Side-chain substitutions in a nanobody directed at an archaeal PhoU domain-containing protein

The target is a PhoU domain-containing protein from Archaea, possibly a single domain of it: MVSIAKMVKELIDGDLGFQDALARNYANLSSIARLIKPSIEALSNSKVSLASIISALKRLRKHYKVENLNVREVIANSKLSVITDVAKVCVERNKRTEEIVRRIVSEYREEFLQITESLSFITIIFDQKILEDIKENFRKNEILEMGKDLAAIIVQSPKDIIKTVGCALSFYSEVSRRYINMEDTISCCTDTRIIVKMKAVSRAFLALAGLIARSRRLIW

The starting nanobody, numbered sequentially along its chain, is: QVQLQESGGGLVQAGGSLRLSCAASGRTSSLRAMGWFRQAPGKEREFVATIKLRSGLTYYTDSVKGRFTISRDNAKNTVYLQMNSLKPDDTAVYYCAASVDKFLARLRLENVDYWGQGTQVTVSS

Predicted starting complex, target first:
Amino acid sequence: MVSIAKMVKELIDGDLGFQDALARNYANLSSIARLIKPSIEALSNSKVSLASIISALKRLRKHYKVENLNVREVIANSKLSVITDVAKVCVERNKRTEEIVRRIVSEYREEFLQITESLSFITIIFDQKILEDIKENFRKNEILEMGKDLAAIIVQSPKDIIKTVGCALSFYSEVSRRYINMEDTISCCTDTRIIVKMKAVSRAFLALAGLIARSRRLIW
Amino acid sequence: QVQLQESGGGLVQAGGSLRLSCAASGRTSSLRAMGWFRQAPGKEREFVATIKLRSGLTYYTDSVKGRFTISRDNAKNTVYLQMNSLKPDDTAVYYCAASVDKFLARLRLENVDYWGQGTQVTVSS
Repeated sequence: MVSIAKMVKELIDGDLGFQDALARNYANLSSIARLIKPSIEALSNSKVSLASIISALKRLRKHYKVENLNVREVIANSKLSVITDVAKVCVERNKRTEEIVRRIVSEYREEFLQITESLSFITIIFDQKILEDIKENFRKNEILEMGKDLAAIIVQSPKDIIKTVGCALSFYSEVSRRYINMEDTISCCTDTRIIVKMKAVSRAFLALAGLIARSRRLIW
Repeated sequence: QVQLQESGGGLVQAGGSLRLSCAASGRTSSLRAMGWFRQAPGKEREFVATIKLRSGLTYYTDSVKGRFTISRDNAKNTVYLQMNSLKPDDTAVYYCAASVDKFLARLRLENVDYWGQGTQVTVSS
């Protein structure tokens, strides 16, 4: 039998809102307990008292931290840039398309931003001005997705980002909670790249710039 | 099966302008890029400019960026090279070039399929 304490921990570990409320000591523990009680009872196949859930929450809250100072320092020392008029093409990966991509990249070196290969696909991201020339090289059935009128926001961070838990989450969350779709995301060493539609780039940029600015201030 | 005919060369003073034309005839529908090379006396033929015929994208050698403009009139199968702020170093025979190769961003000597006969441009100081 899994203990009530362990079931409560698993539910809270899966919910950032509850974690934040517990870590900052503004949570109404009775309210959280009422919200999770049905899930605890389903997991245990038994009735569970509200008091035992509240007691488990009390013990658990000290395991969550309000803020990671290392994350704040990495974000505070990050820099933004934007590249507009970006296009994306995703093609089936095979010997033919691999060779085509290699030759295109060699010919359009100054216009390319990113090439990503997976087991099944090659995604290429480049200056939109070459989109029509790039498309001509592939068969229609080899092209799985295309996007145009995109922009890339590039977050350049200090080296510490590589070993600092939570930095990527902070950048992606900032864009996502403004309900901006990330058309693609790419990490390369200390660079985090977020691809958005051109229509959304100013909102996404301001969101990320705001995050960096808040991280630089010592007071909130 | 493609013929290229240049025109518009001549003598001009430094700081002046010229416009070269290259008319393509024959089986022009296969062409993907056109452009210009030049050859000064005693030097190798060098790339000047390319225009991609479907997209209109242009590429220039560094020494002519900002001074030369390549353009096209697809209805006439003609490309133009507008040369402004000419310098004595621009003196050369200018050759029109064309390729059927859809991979090329910039024309290269080894990938040119058709050449014009050349037109002389002379820039006096």

Nothing here has been tested at the bench, and all structures and effects on binding are computed predictions.

The first round changes the binder from R to T at position 54, L to M at position 57 and Y to F at position 59, all in CDR2. R54 forms a salt bridge with target E136, L57 rests against target K129 and I130, and Y59 grazes target Y108, E111 and I130. The modelled interface deteriorates sharply, and the starting design remains the incumbent. The variant has no reliable placement on the target. Losing the positive charge beside E136 is a plausible cause, although the substitutions cannot be judged separately.

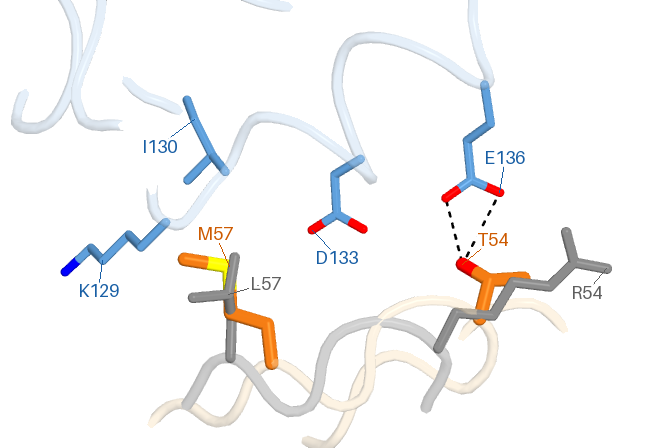
The substitutions at positions 54 and 57 are shown near target K129, I130, D133 and E136, with old side chains gray, new ones orange and target residues blue. These views use one predicted model apiece and draw its polar contacts as dashes; the text follows the consensus of the predictions, so the two can differ.

Round two combines L to K at position 57 with two CDR3 substitutions, L to R at position 104 and A to M at position 105. L57 lies on target K129 and I130, while L104 only skims target E107 and Y108. A105 sits against that same pair, and its backbone hydrogen-bonds to E107. This variant comes out far behind in the prediction. Its contacts are uncertain, but a lysine beside target K129 may replace hydrophobic packing with repulsion.

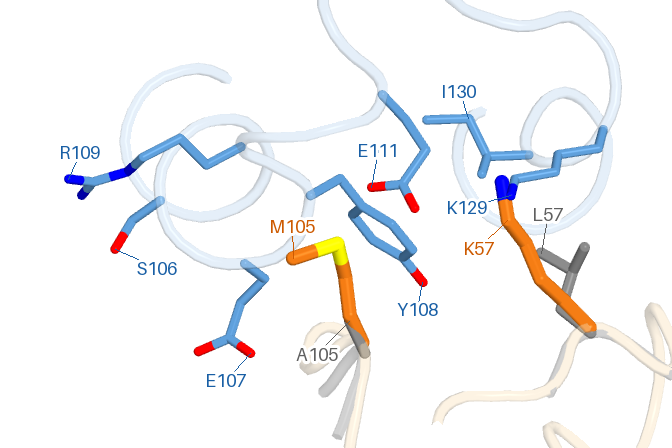
The substitutions at positions 57 and 105 are overlaid on the earlier pose near target E107, Y108, K129 and I130.

Round three makes R to G at position 54 and R to Q at position 108, in CDR3. These arginines form salt bridges with target E136 and E107, respectively. The result is a much poorer predicted binder, with no dependable pose. Neither replacement is charged, which suggests that pairing with the target's glutamates helps to position the nanobody.

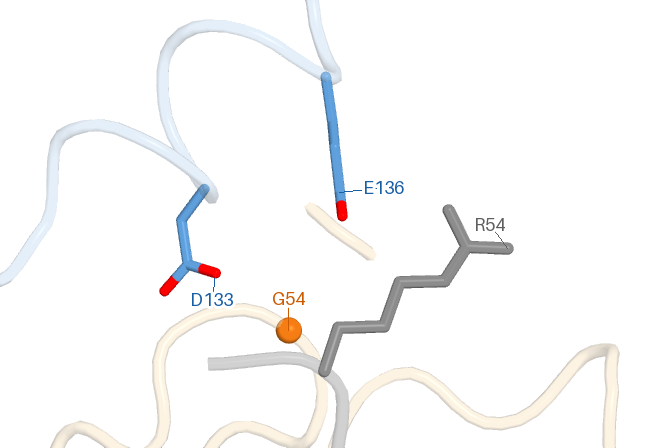
R to G at position 54 is shown with target D133 and E136.

In round four, R to K at position 32, in CDR1, accompanies K to N at position 52, in CDR2. R32 pairs with target E136, and K52 brushes target Y108 and D133. The variant falls far behind in the prediction and cannot be placed with confidence. Lysine keeps the charge but may lack the reach of arginine, while asparagine removes a charge near D133. Either could be responsible.

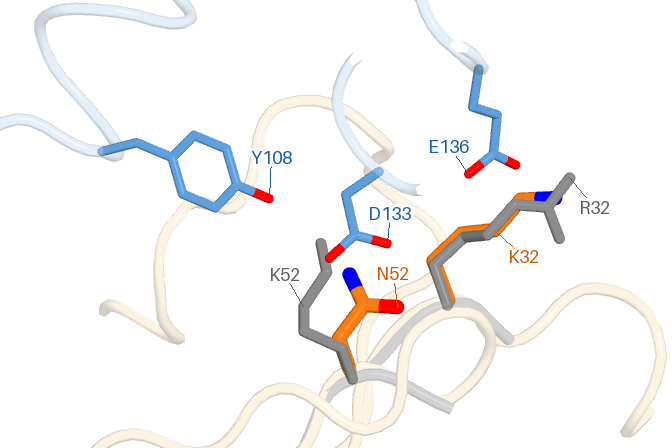
The substitutions at positions 32 and 52 are overlaid on the earlier pose near target Y108, D133 and E136.

Round five joins R to K at position 32 with K to G at position 102 and F to E at position 103, the latter two in CDR3. R32 pairs with target E136, and K102 leans on that residue and hydrogen-bonds to its backbone. F103 nestles among target I100, R103, I104 and N137. The modelled interface deteriorates severely, leaving no trustworthy contacts. A carboxylate probably sits badly beside the isoleucines, and glycine may loosen the loop.

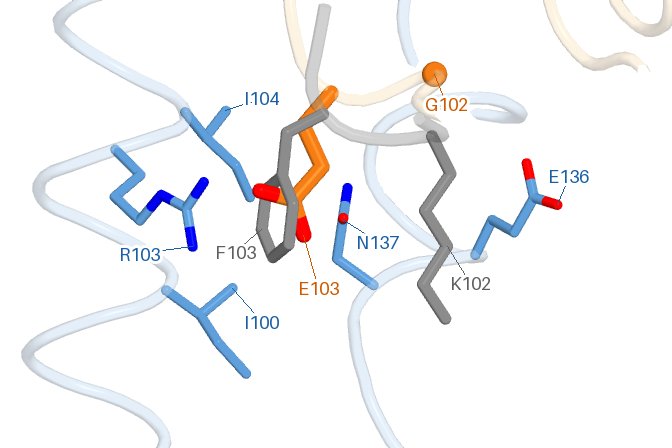
The substitutions at positions 102 and 103 are overlaid on the earlier pose near target I100, R103, I104, E136 and N137.

Round six introduces S to R at position 55, in CDR2, with K to R at position 102 and F to I at position 103. S55 hydrogen-bonds to target D133, K102 engages target E136, and F103 covers the patch around target I100 and I104. The modelled interface improves, and this variant becomes the incumbent. I103 keeps the neighbours of the phenylalanine, reaches target E107 and adds a backbone hydrogen bond to target R103. R55 lies against target E132, while R102 makes only glancing contact. Elsewhere, K52 gains a salt bridge to target D133 and R32 loses its own to E136. The smaller residue at 103 may let the backbone approach more closely, although its contribution is not isolated.

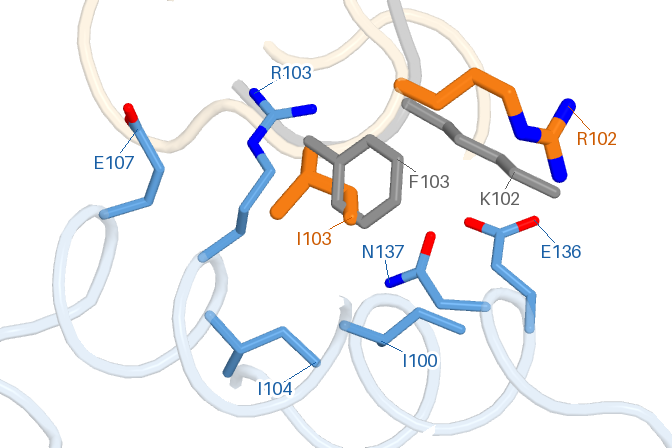
The substitutions at positions 102 and 103 are shown with target I100, R103, I104, E107, E136 and N137.

Round seven makes I to L at position 103 and A to F at position 105. I103 occupies the patch around target I100 and I104, and A105 lies against target E107 and Y108. The prediction puts this variant far behind, without a credible pose. A rigid ring may not fit where alanine sat, or the different branching of leucine may disturb the loop.

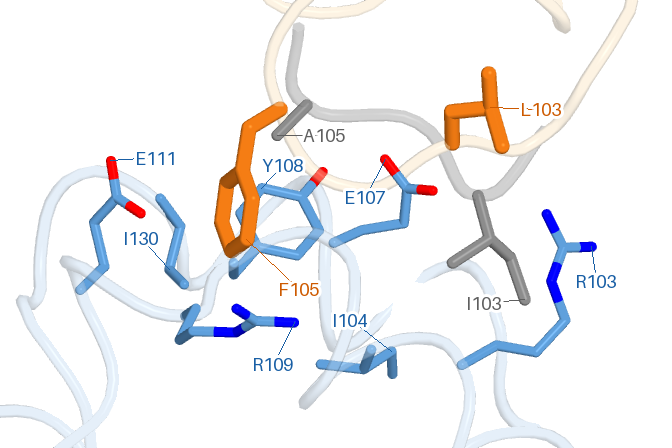
The substitutions at positions 103 and 105 are overlaid on the earlier pose near target R103, I104, E107 and Y108.

Round eight consists of A to K at position 105 alone. The alanine touches target E107 and Y108 and bonds to E107 through its backbone. The variant is a poorer predicted binder and is set aside. K105 preserves those contacts and forms salt bridges with target E110 and E111, but binder R106 loses its bridge to E110 and L57 loses contact with target K129. In this background the lysine may compete with its neighbour for the same acidic partner.

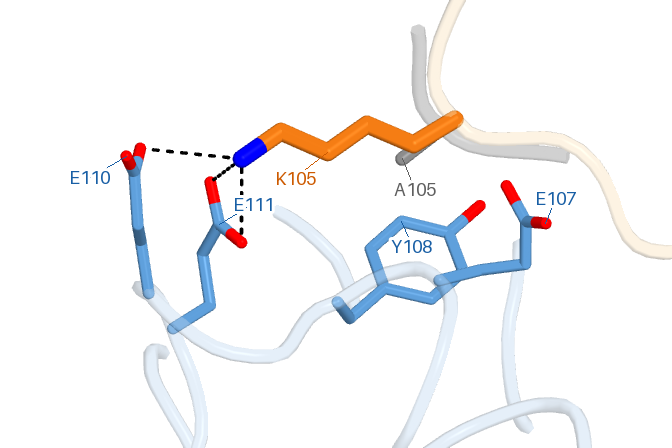
A to K at position 105 is shown with target E107, Y108, E110 and E111.

Round nine changes L to Y at position 57, where leucine rests on target K129 and I130. The modelled interface deteriorates greatly, and no reliable pose remains. Because the substitution stands alone, the loss can be assigned to this position, where a bulky ring with a polar hydroxyl probably fits less well than leucine.

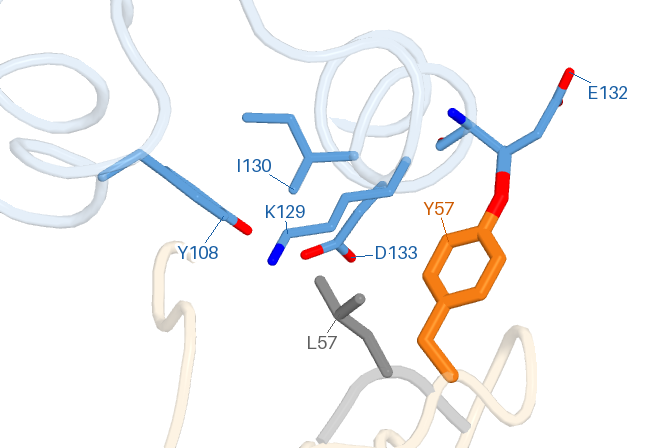
L to Y at position 57 is shown with target Y108, K129, I130, E132 and D133.

Round ten brings K to H at position 52, R to P at position 102 and R to N at position 106, in CDR3. K52 now bonds to target Y108 and D133, R102 skims target E136 and N137, and R106 pairs with target E110. A much poorer predicted binder results, with its placement unresolved. The substitutions strip positive charge from a face that meets acidic residues, and proline may also distort CDR3.

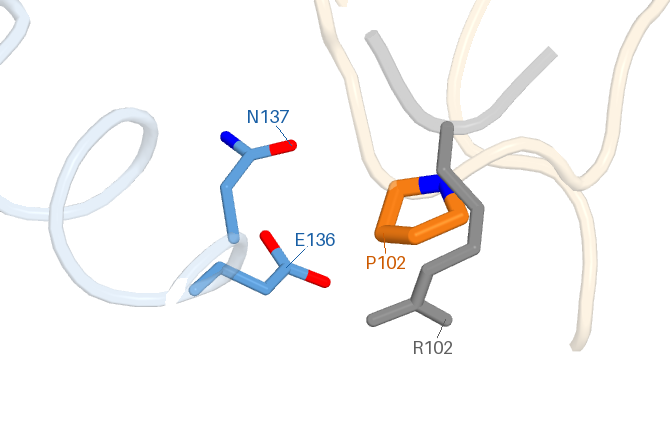
R to P at position 102 is shown with target E136 and N137.

Round eleven alters CDR3 by D to S at position 101, I to Q at position 103 and R to K at position 108. D101 and R108 form salt bridges with target R103 and E107, respectively, and I103 contacts the patch around target I100 and I104. The variant comes out far behind in the prediction, and its contacts cannot be read. Both the lost charge at 101 and a polar amide beside the isoleucines could contribute.

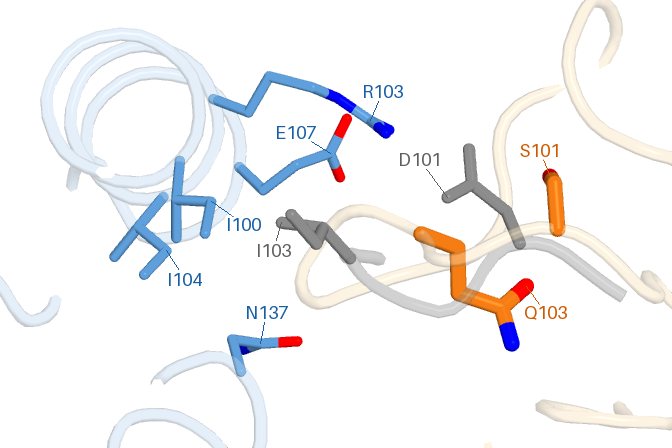
The substitutions at positions 101 and 103 are overlaid on the earlier pose near target I100, R103, I104, E107 and N137.

Round twelve pairs I to R at position 103 with R to N at position 106. The isoleucine's neighbours include target I100, R103 and I104, and R106 bridges to target E110. The modelled interface deteriorates markedly, with no convincing pose. The new arginine may be repelled by the target's own R103, though the change at 106 confounds that reading.

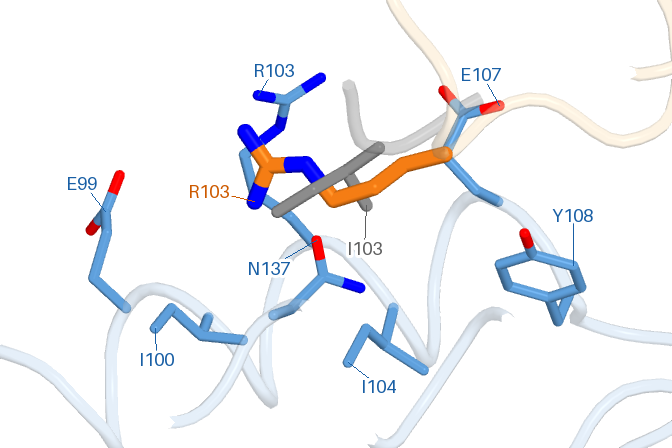
I to R at position 103 is overlaid on the earlier pose near target I100, R103, I104, E107 and N137.

Round thirteen makes R to S at position 55, restoring the starting residue, and I to A at position 103. R55 lies against target E132, and I103 touches target I100, R103, I104, E107 and N137. This variant comes out ahead in the prediction and becomes the incumbent. S55 regains its hydrogen bond to target D133, while A103 touches target R103 and bonds through its backbone to target N137. R32 recovers its salt bridge with target E136, against which R102 now settles. K52 exchanges its bonds to target Y108 and D133 for simple contact with D133, and R106 lets go of target E110. Covering the isoleucines thus appears dispensable, perhaps because the loops now sit better around D133 and E136.

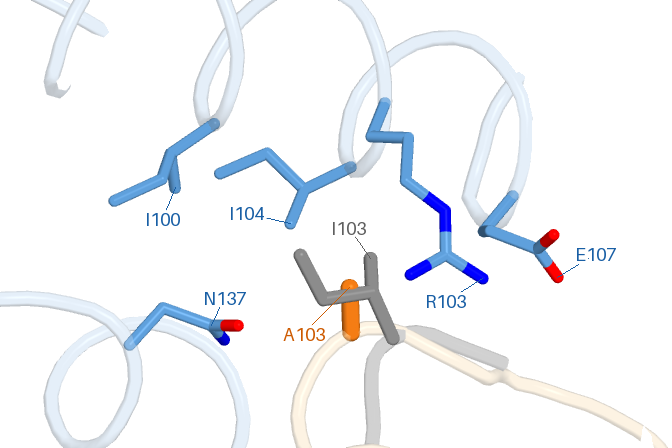
I to A at position 103 is shown with target I100, R103, I104, E107 and N137.

Round fourteen combines Y to N at position 59, L to M at position 104 and R to V at position 108. Y59 and L104 make only light contact around target Y108. Binder R108 pairs with target E107, while lying near the like charge of target R103. The variant is a far poorer predicted binder, and its pose is unreliable. Losing the salt bridge may outweigh any relief of repulsion, although position 108 is not varied alone.

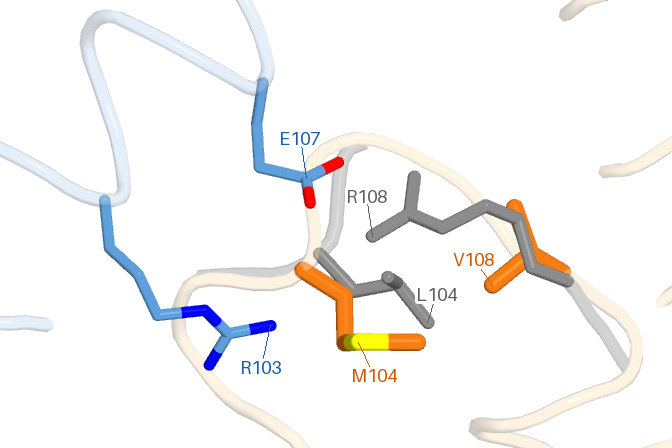
The substitutions at positions 104 and 108 are overlaid on the earlier pose near target R103 and E107.

Round fifteen applies A to K at position 105 to the present incumbent, where alanine still touches target E107 and Y108. The modelled interface improves, and the substitution is carried forward. K105 retains the packing and the backbone bond to E107 and adds a salt bridge with target E111, while the backbone of L104 gains a hydrogen bond to target Y108. The contrast with round eight points to the background, which now has S55 and A103. With R106 already parted from target E110, the lysine may add a charge pair without displacing one.

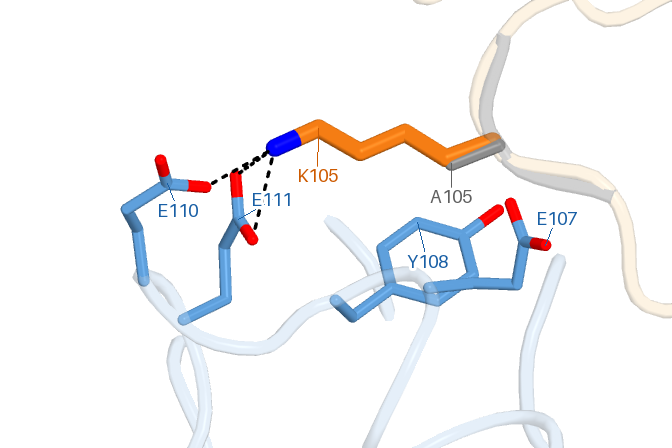
A to K at position 105 is shown with target E107, Y108, E110 and E111.

Round sixteen makes S to T at position 55 and L to M at position 57. S55 hydrogen-bonds to target D133, and L57 contacts target K129 and I130. The prediction places the variant far behind the incumbent. T55 keeps the hydrogen bond and presses against D133, but M57 retains only K129. K52 gains a hydrogen bond to target Y108 as L104 loses its own. The lost packing on I130 may matter, but these modest shifts do not fully explain so large a decline.

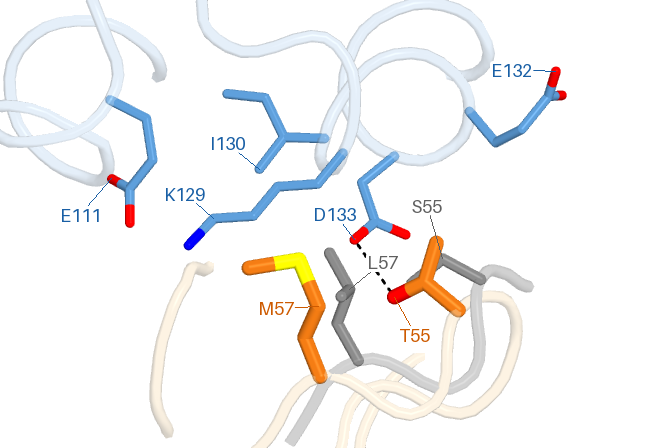
The substitutions at positions 55 and 57 are shown with target E111, K129, I130, E132 and D133.

Round seventeen introduces A to E at position 103 and R to Y at position 106. A103 contacts target R103 and N137, and R106 now merely grazes target E107. The modelled interface deteriorates steeply, and no pose can be trusted. As in round five, glutamate may be ill suited to the partly hydrophobic site despite the arginine nearby, though the tyrosine could also be responsible.

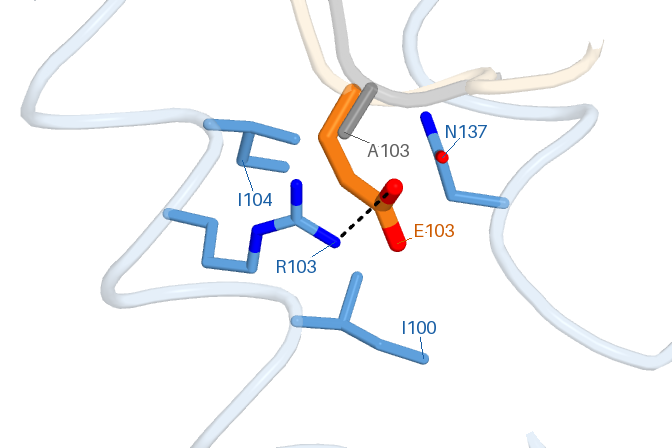
A to E at position 103 is shown with target I100, R103, I104 and N137.

The best design overall is the incumbent from round fifteen, which differs from the start by K to R at position 102, F to A at position 103 and A to K at position 105. It is a far better predicted binder than the starting nanobody, although its interface is modelled with only moderate confidence.

Its sequence is: QVQLQESGGGLVQAGGSLRLSCAASGRTSSLRAMGWFRQAPGKEREFVATIKLRSGLTYYTDSVKGRFTISRDNAKNTVYLQMNSLKPDDTAVYYCAASVDRALKRLRLENVDYWGQGTQVTVSS

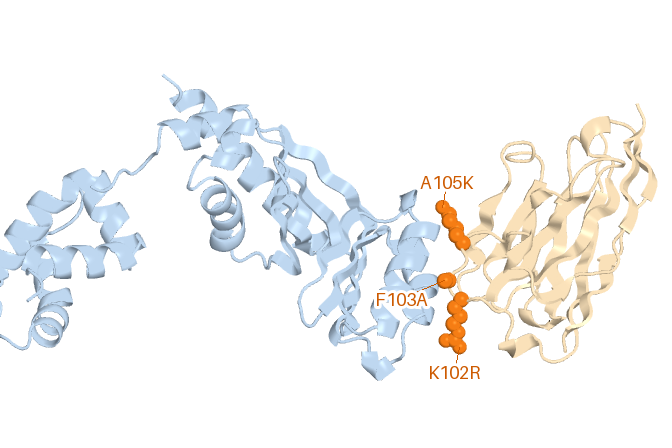
The whole final complex is shown with the target pale blue, the binder pale orange and the side chains that differ from the start as orange spheres.

The predictions favor a binder that meets this largely helical, acidic surface with well-placed positive charges. Arginines at 32, 54 and 102 gather around target E136, R108 pairs with target E107, and D101 complements target R103. Lysine at 105 reaches target E111, but helps alongside S55 and A103 and hurts alongside R55 and I103. In CDR2, the favored arrangement is a small hydroxyl at 55 for target D133 and leucine at 57 against target K129 and I130. Position 103 appears best served by a small nonpolar residue, within a stretch of CDR3 whose backbone bonds to target N137, Y108 and E107.

The predictions disfavor tyrosine at 57 and, on the weaker evidence of combined substitutions, other replacements of that leucine, charged or polar residues at 103, large hydrophobic residues at 105, and loss of the arginines at 32, 54 and 108.